How can a nanobody cover a patch of aromatic and aliphatic side chains while also accommodating the charges and backbone groups around it? That is the problem posed by this site on UPF0301 protein DIC24_06220 from Gammaproteobacteria, where strands and loops bring methionine, phenylalanine, leucine and tyrosine together with arginine, histidine and serine.

Target sequence: MSDQRANPPQSPASLRGHFLMATPVIGSGFFNRSLTYLCRHDEEGAMGIVVNHCLDVGLSDMLTHLDIEISSACPDTPILAGGPVATDHGFVLHRGEPNWEGSQPVTDEMSLTGSRDILCAIATGEGPKDYLVALGYAGWSAGQLEAEMAENSWLTVQADLDILFRSAAEDRLTAAGRQLGIDIDLLSTEAGHA

Starting nanobody: EVQLVESGGGVVQPGGSLRLSCAASGSRLSDYDLYWYRQAAGIERELIATIFFFGIISYVDSVKGRFTISRDNSENTMYLQMNSLRAEDTGLYYCAAEIYRASDGERYWGQGTLVTVSS

This is the structural model for those sequences.
């Protein structure tokens, strides 16, 4: 007698709504010293936004390039380099319900939106209270993130939304490390350090 | 490596409709960001619609409200429903698929399907 109906493979624990913190194993490239907020993580893959690397382009410049009218209420905030994929497309990671065109829920408190309507609302001061604007995103194919974690490329921690919305981009990685009791700047591949 | 074959192009009057299909083989379309491009004579290809693998959809302003991109994962096929067609919509329409690891730079293209909007 064979057990042709073997138990389904266990799904990996979802890291949706967590930070991925690049370790020194990722020594160069786009993800060097990156902090990524994961928006999706399931059996088909993962998707996230890098939240600690800024572009030289401000929000006002981006909106003008998109022919979106800007009111005096529009904040002038930096634009994040969100990932190496689709770098000509804007994404808004924000607190609140997914009530925008094509919005995707991430967690009970967070949504991801890539449509023009939220940008128009931000341009007139009618957007979500807490948001980050990024160009591009980071993606992982099925099984890829799990393999990279087995190789110690990433540390993970549930995202602290105050880090996302109340810290300067350049401080976010260090702040996330402290959620784990780690000084990320002291991690090293150098022999004899500890 | 995904292979893409477009179909559904043809001749249509202004104000008319067409539905383009992009059938995929070799890989699941759900693993890719998916695109429609068009190319009028003497002009570079223009991106007109995107469906990201995580479900977000984007259109260029000139087609918004008239064109609808969609995907049927069970048929491994992407569609472009084109309504209220205009003469400036005439061109060769390509589907494209991109794996979401940009370091590879792998974008796969169909051969194109011709749409002619006769005045």
């Amino acid at each position: 007698m064979s057990d042709q109906r073997a138990n389904p493979p266990q799904s990996p624990a979802s890291l949706r709504g967590h930070f991925l913190m690049a370790t020194p194993v990722i020594g160069s490239g786009f993800f060097n010293r990156s902090l990524t907020y994961l928006c999706r993580h399931d059996e088909e893959g993962a998707m996230g936004i890098v939240v600690n690397h800024c572009l030289d382009v401000g929000l006002s410049d981006m909106l003008t390039h998109l022919d979106i009218e800007i009111s005096s209420a529009c904040p002038d905030t930096p634009i994040l380099a969100g990932g190496p994929v689709a770098t000509d497309h804007g994404f808004v990671l924000h607190r609140g319900e997914p009530n925008w065109e094509g919005s995707q829920p991430v967690t009970d408190e967070m949504s991801l939106t890539g449509s023009r309507d939220i940008l128009c609302a931000i341009a007139t001061g009618e957007g979500p209270k807490d948001y980050l604007v990024a160009l591009g995103y980071a993606g992982w194919s099925a099984g890829q993130l799990e393999a990279e974690m087995a190789e110690n490329s990433w540390l993970t921690v549930q995202a602290d939304l105050d880090i996302l919305f109340r810290s300067a981009a350049e401080d976010r990685l260090t702040a996330a490390g402290r959620q784990l009791g780690i000084d990320i700047d002291l991690l090293s591949t150098e022999a004899g350090h500890a | 490596e995904v292979q893409l074959v477009e179909s559904g192009g043809g001749v249509v009057q202004p104000g008319g409709s067409l539905r383009l299909s992009c059938a995929a083989s070799g890989s699941r379309l759900s693993d890719y960001d998916l695109y429609w491009y068009r190319q009028a004579a003497g002009i570079e290809r223009e991106l007109i619609a995107t469906i990201f693998f995580f479900g977000i959809i984007s259109y260029v302003d000139s087609v918004k409200g008239r064109f609808t991109i969609s995907r049927d994962n069970s048929e491994n096929t992407m569609y472009l429903q084109m309504n209220s067609l205009r003469a400036e919509d005439t061109g060769l329409y390509y589907c494209a698929a991109e794996i979401y690891r940009a370091s590879d730079g792998e974008r796969y293209w169909g051969q194109g399907t011709l749409v002619t909007v006769s005045s």

All structures and outcomes here come from computation, and none reflects a measured affinity. Each mutant is compared with the parent sequence, meaning the best design so far.

Q: The binder's Asp33, in CDR1, lies against target Tyr137 and hydrogen-bonds to it. What does D33E do?

A: The predicted effect is strongly negative, and Asp33 stays. The mutant cannot be placed reliably on the target. Since the charge is unchanged, the extra methylene probably pushes the carboxylate out of position.

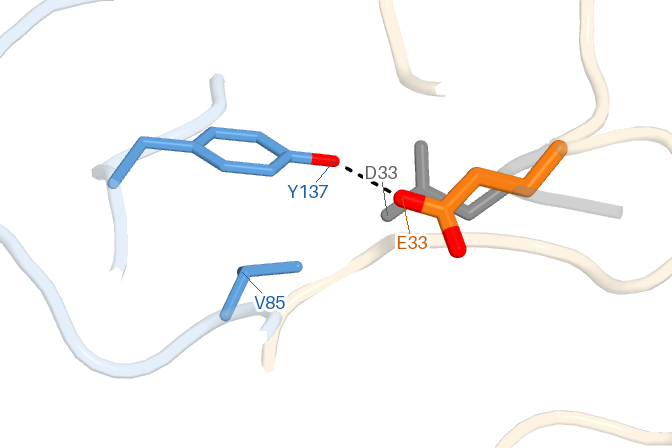
D33E is shown near target Val85 and Tyr137, with the old side chain in gray, the new one in orange and target residues in blue. Dashes in these pictures mark polar contacts in a single prediction; some don't hold up in repeat predictions, and the text doesn't count them.

Q: In CDR2, Phe53 rests against target Arg40, Met47 and Tyr137, and its backbone hydrogen-bonds to Arg40. How does F53G fare?

A: It is inferior by the score and is dropped. No dependable binding mode emerges. Glycine retains the backbone groups, so the likely costs are the missing ring and a looser loop.

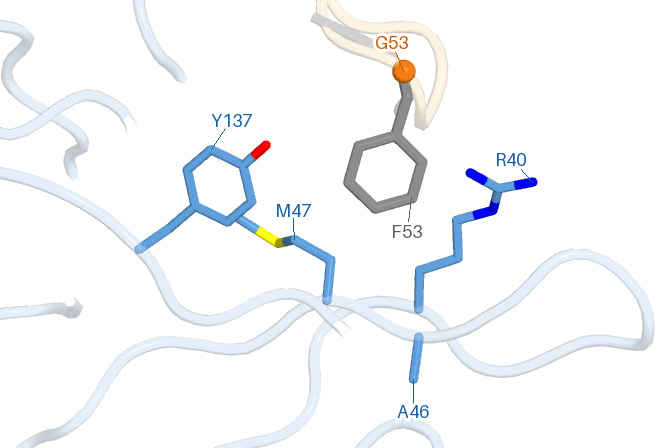
F53G is shown with target Arg40, Ala46, Met47 and Tyr137.

Q: The neighboring binder residue, Phe52, sits among target Ala86, His89, Phe91 and Tyr137. What follows from F52T?

A: The edit is computed to be highly unfavorable and is not kept. The model finds no convincing placement. A small, partly polar threonine presumably cannot fill the space between the target's rings.

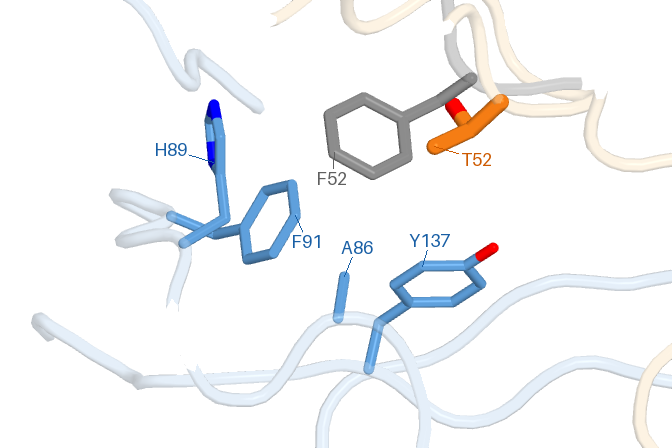
F52T appears among target Ala86, His89, Phe91 and Tyr137.

Q: Tyr100 in CDR3 lies along target Tyr137, Gly139, Trp140 and Ser141, with a hydrogen bond to the Trp140 backbone. What is expected of Y100I?

A: It is expected to enhance affinity greatly, and this mutant becomes the parent sequence. Ile100 only grazes those residues and target Val85. Elsewhere, binder Phe53 gains contact with target Ala46, while binder Asp61 loses its salt bridge to target Arg116. These contacts do not readily explain the gain, though a smaller side chain may let the binder settle more comfortably.

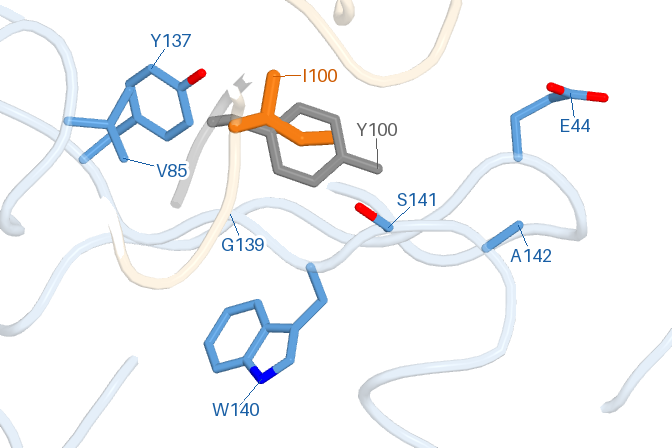
Y100I is shown with target residues including Val85, Tyr137, Gly139, Trp140 and Ser141.

Q: Ser58 in CDR2 now makes only light contact with target His89. How does S58T compare?

A: The mutant is superior by the score and takes over as the parent sequence. Thr58 rests more fully against His89, probably because it adds a methyl group while keeping a hydroxyl.

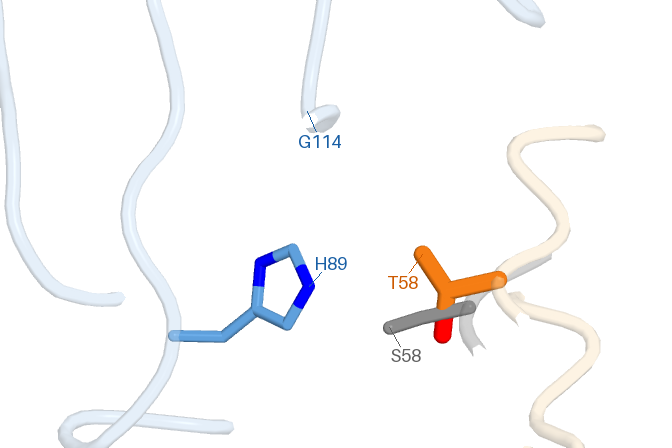
S58T appears beside target His89 and Gly114.

Q: Binder Asp31 hydrogen-bonds to target Ser141, the backbone of binder Gly55 bonds to target Gln104, and binder Ile100 skims the loop around target Gly139. What happens with D31Y, G55S and I100L together?

A: They are expected to reduce affinity sharply, and all are discarded. The complex is too uncertain to show new contacts. Losing the Asp31 bond or glycine's backbone freedom could matter, but no edit can be singled out.

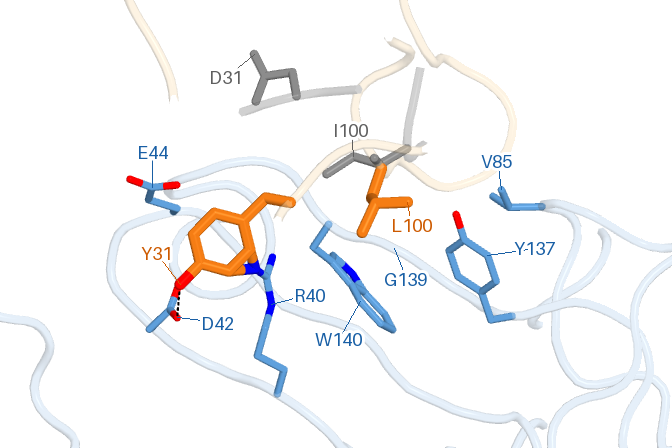
I100L and D31Y are shown with target residues including Arg40, Val85, Tyr137 and Trp140.

Q: With Ile100 and Thr58 in place, binder Phe52 still meets target Ala86, His89, Phe91 and Tyr137. What does F52T do in this setting?

A: Again the predicted effect is strongly negative, so Phe52 remains. As before, no reliable placement is found, which suggests that the gains elsewhere cannot substitute for this ring.

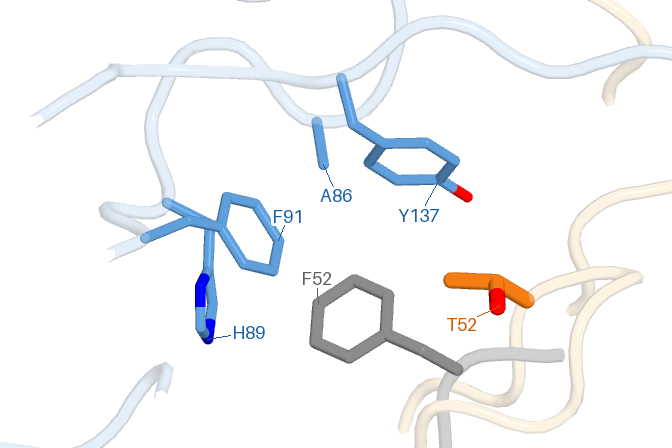
F52T is drawn with target Ala86, His89, Phe91 and Tyr137.

Q: Phe54 in CDR2 contacts target Met47, Phe91, Leu112 and Tyr137, and its backbone hydrogen-bonds to Arg40. What is the effect of F54N?

A: The mutant is far inferior by the score and is set aside. Its position on the target is unresolved. Asparagine's small polar amide is probably a poor match for these largely nonpolar neighbors.

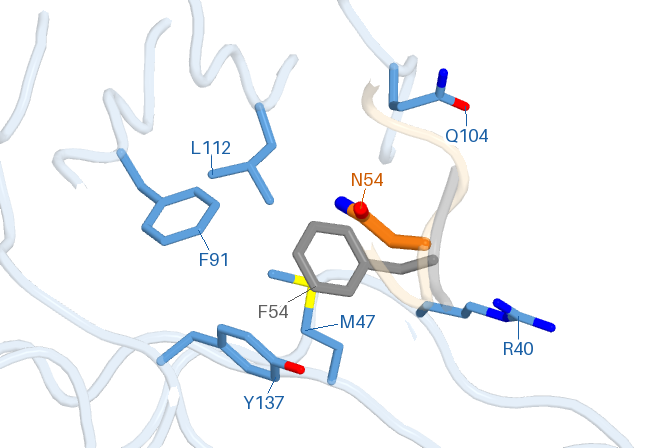
F54N is shown with target residues including Arg40, Met47, Phe91, Leu112 and Tyr137.

Q: Arg28 in CDR1 just brushes target Ala142. What does R28I change?

A: The predicted effect is about neutral, and the parent sequence stands. Ile28 makes no lasting contact with the target, consistent with a peripheral position where the charge contributes little.

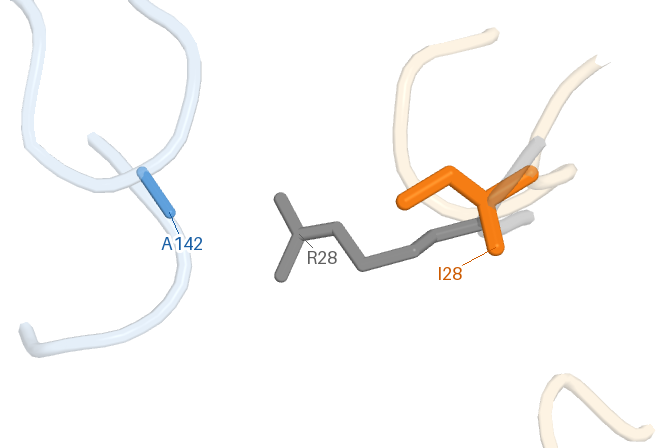
R28I appears with target Ala142.

Q: Also in CDR1, Asp31 hydrogen-bonds to target Ser141. How does D31T fare alone?

A: It is computed to be highly unfavorable, and Asp31 is retained. Thr31 finds no stable partner, and the binder shifts on the target. The carboxylate, a good acceptor for a serine's hydrogen bond, may help hold the binder's orientation.

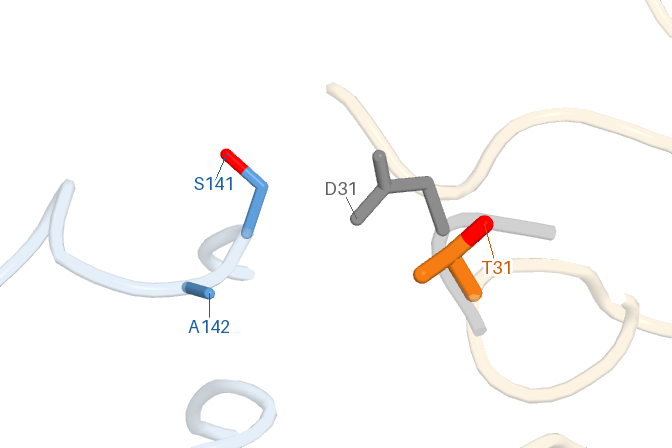
D31T is shown with target Ser141 and Ala142.

Q: Ile56 in CDR2 covers target Phe91, Gln104, Leu112, Thr113 and Gly114. Binder Arg28 grazes target Ala142, and Gly105 in CDR3 has no regular partner. What comes of combining R28T, I56M and G105E?

A: The predicted effect is positive, and all three edits enter the parent sequence. Met56 touches the same residues as isoleucine, while Thr28 and Glu105 make no persistent contact. Flexible, unbranched methionine may fit the strand surface better, but its contribution is not isolated.

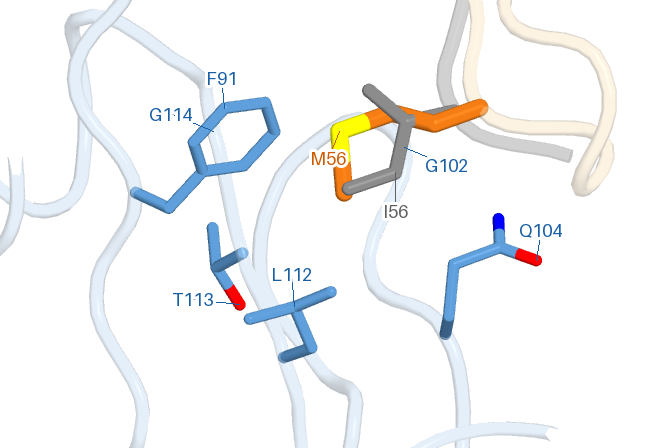
I56M is shown with target residues including Phe91, Gln104, Leu112, Thr113 and Gly114.

Q: Binder Asp31 bonds to target Ser141, binder Thr58 leans on target His89, and Glu98 in CDR3 hydrogen-bonds to the backbone of target Ala86. What do D31G, T58Y and E98Y do together?

A: A large reduction in affinity is expected, and none is kept. Tyr58 still meets His89 and Tyr98 lies against target Val85, but Gly31 is disengaged. Binder Met56 also loses target Gly114, and binder Arg101 loses a hydrogen bond to Ser141. The added rings apparently cannot repay the lost polar contacts, although the edits' shares are unknown.

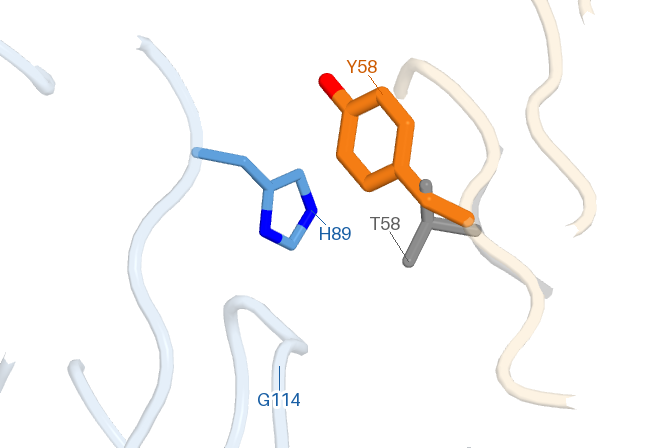
T58Y is drawn with target His89 and Gly114.

Q: D31S puts a small hydroxyl side chain where the binder's aspartate bonds to target Ser141. What is the result?

A: It is computed to be unfavorable and is not adopted. Ser31 hardly reaches Ser141, and binder Arg101 loses its bond to that residue. Together with D31T, this suggests that a hydroxyl lacks the reach or charge that suits this position.

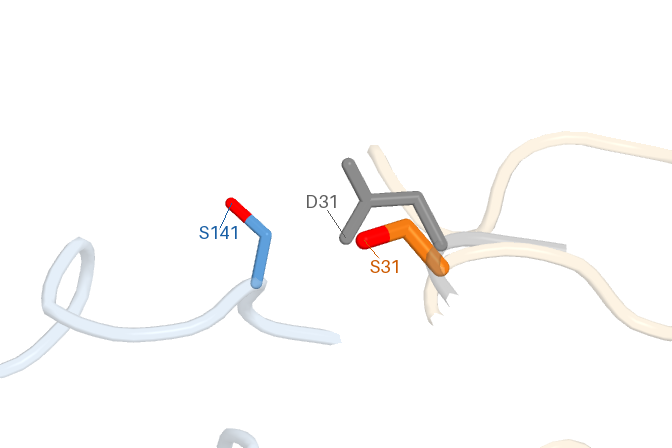
D31S appears with target Ser141.

Q: Binder Ile100 now shares a backbone-to-backbone hydrogen bond with target Gly139. How does I100E compare?

A: By the score it is far inferior, so Ile100 stays. Glu100 only brushes target Val85, and the Gly139 bond disappears, as does the bond from binder Arg101 to target Ser141. A carboxylate that is costly to remove from water may pull CDR3 out of alignment, so even a backbone bond can depend on the side chain.

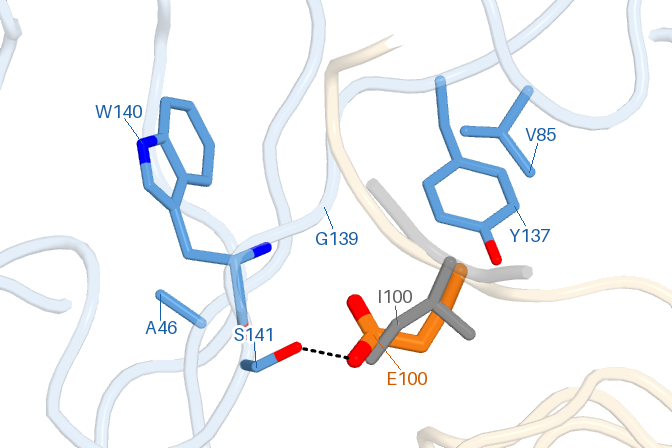
I100E is shown with target residues including Val85, Tyr137, Gly139 and Ser141.

Q: Binder Phe54 meets target Arg40, Met47, Phe91 and Tyr137, binder Met56 covers the patch around target Leu112, and binder Ile100 bonds to target Gly139. What follows from F54V, M56Y and I100W?

A: The combined predicted effect is strongly negative, leaving the parent sequence unchanged. No trustworthy complex is obtained. Valine may leave a gap while the new rings crowd their surroundings, but these possibilities cannot be separated.

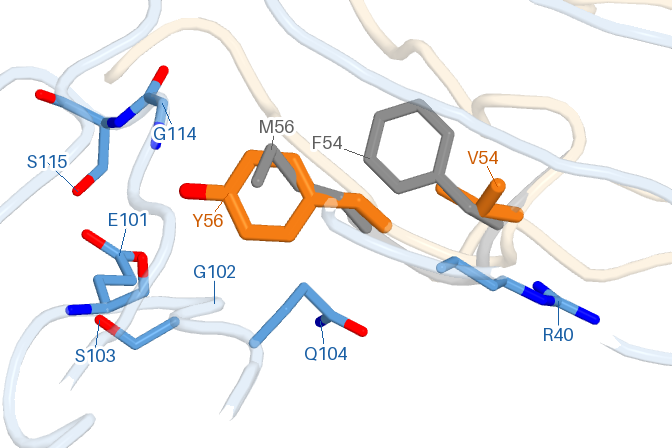
M56Y and F54V are overlaid on the parent's pose, with target residues including Arg40, Gln104 and Gly114.

Q: Binder Met56 lies across target Phe91, Gln104, Leu112, Thr113 and Gly114. What does M56D do?

A: It is expected to reduce affinity greatly and is rejected. Asp56 forms a salt bridge with target Arg40 but keeps only Gln104 of the former neighbors. Binder Phe53 loses its backbone bond to Arg40, and binder Lys64 and Arg101 lose their respective packing against target Glu101 and bond to Ser141. The new ion pair probably cannot offset the uncovered nonpolar surface and these wider disturbances.

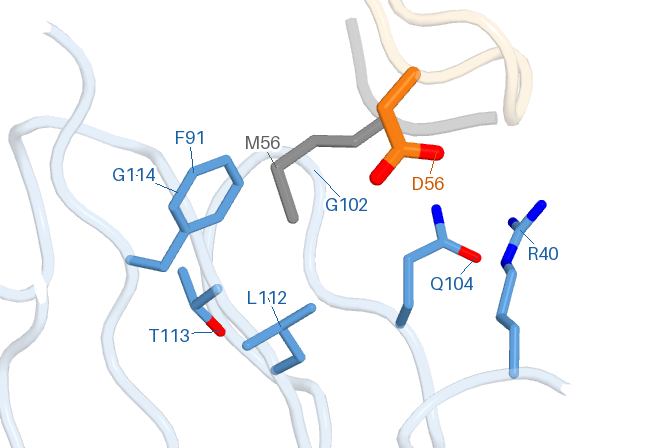
M56D is shown with target residues including Arg40, Phe91, Gln104 and Leu112.

Q: In CDR3, Ile100 bonds to the target's Gly139 backbone, Ala102 grazes target Phe31 and Pro84, and Arg107 lightly meets target Asp88. How do I100E, A102G and R107S fare together?

A: The mutant is computed to be highly unfavorable and is dropped. Glu100 lies against target Pro84 and Val85 without the Gly139 bond, while Gly102 and Ser107 have no consistent partners. I100E could account for the loss, given its effect alone, and the other edits do not rescue it.

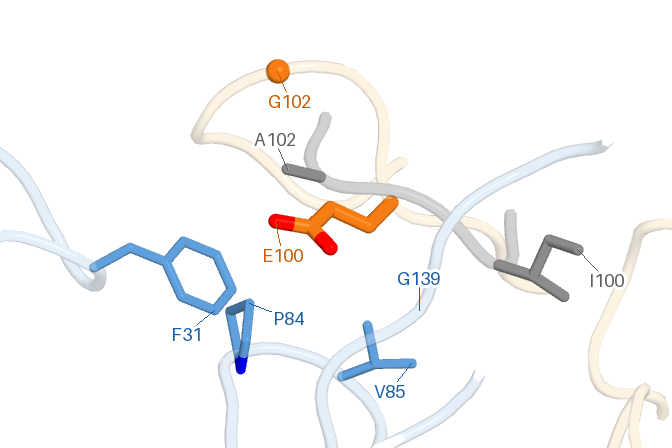
I100E and A102G are shown with target Phe31, Pro84, Val85 and Gly139, the parent overlaid on the mutant's pose.

The best design overall carries R28T, I56M, S58T, Y100I and G105E. It is far superior to the start by the score, and its interface is predicted with confidence.

Final sequence: EVQLVESGGGVVQPGGSLRLSCAASGSTLSDYDLYWYRQAAGIERELIATIFFFGMITYVDSVKGRFTISRDNSENTMYLQMNSLRAEDTGLYYCAAEIIRASDEERYWGQGTLVTVSS

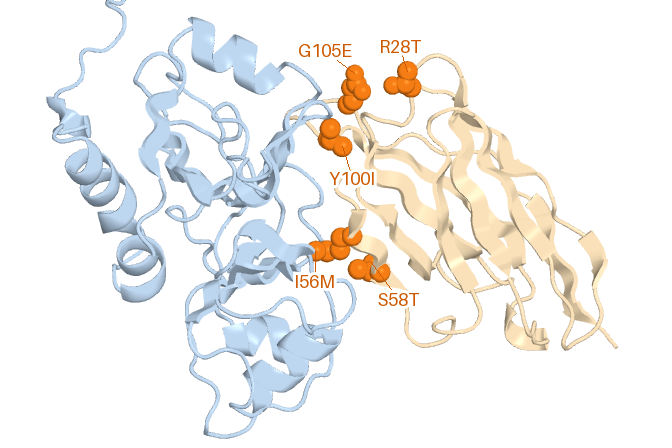
The final complex shows the target in pale blue and the binder in pale orange, with side chains that differ from the start as orange spheres.

For this target, the predictions favor a nonpolar CDR2. Binder Phe52, Phe53 and Phe54 together cover target Met47, His89, Phe91 and Tyr137, a hydrophobic chain such as Met56 extends over target Leu112, and binder Thr58 suits His89 better than serine does. In CDR3, they favor isoleucine over tyrosine or glutamate at position 100, where the final design pairs its backbone with target Gly139.

Around this core, they favor closely fitted polar groups, with binder Asp33 bonding to target Tyr137 and binder Asp31 to target Ser141. Binder Lys64, Glu98 and Arg101 add modelled links to target Glu101, Ala86 and Ser141, respectively, though none is tested alone, and binder position 28 appears tolerant. The predictions argue against shrinking the CDR2 rings, lengthening Asp33, replacing Asp31 with a small neutral residue, or placing an acid at 56 or 100, even where it offers a salt bridge.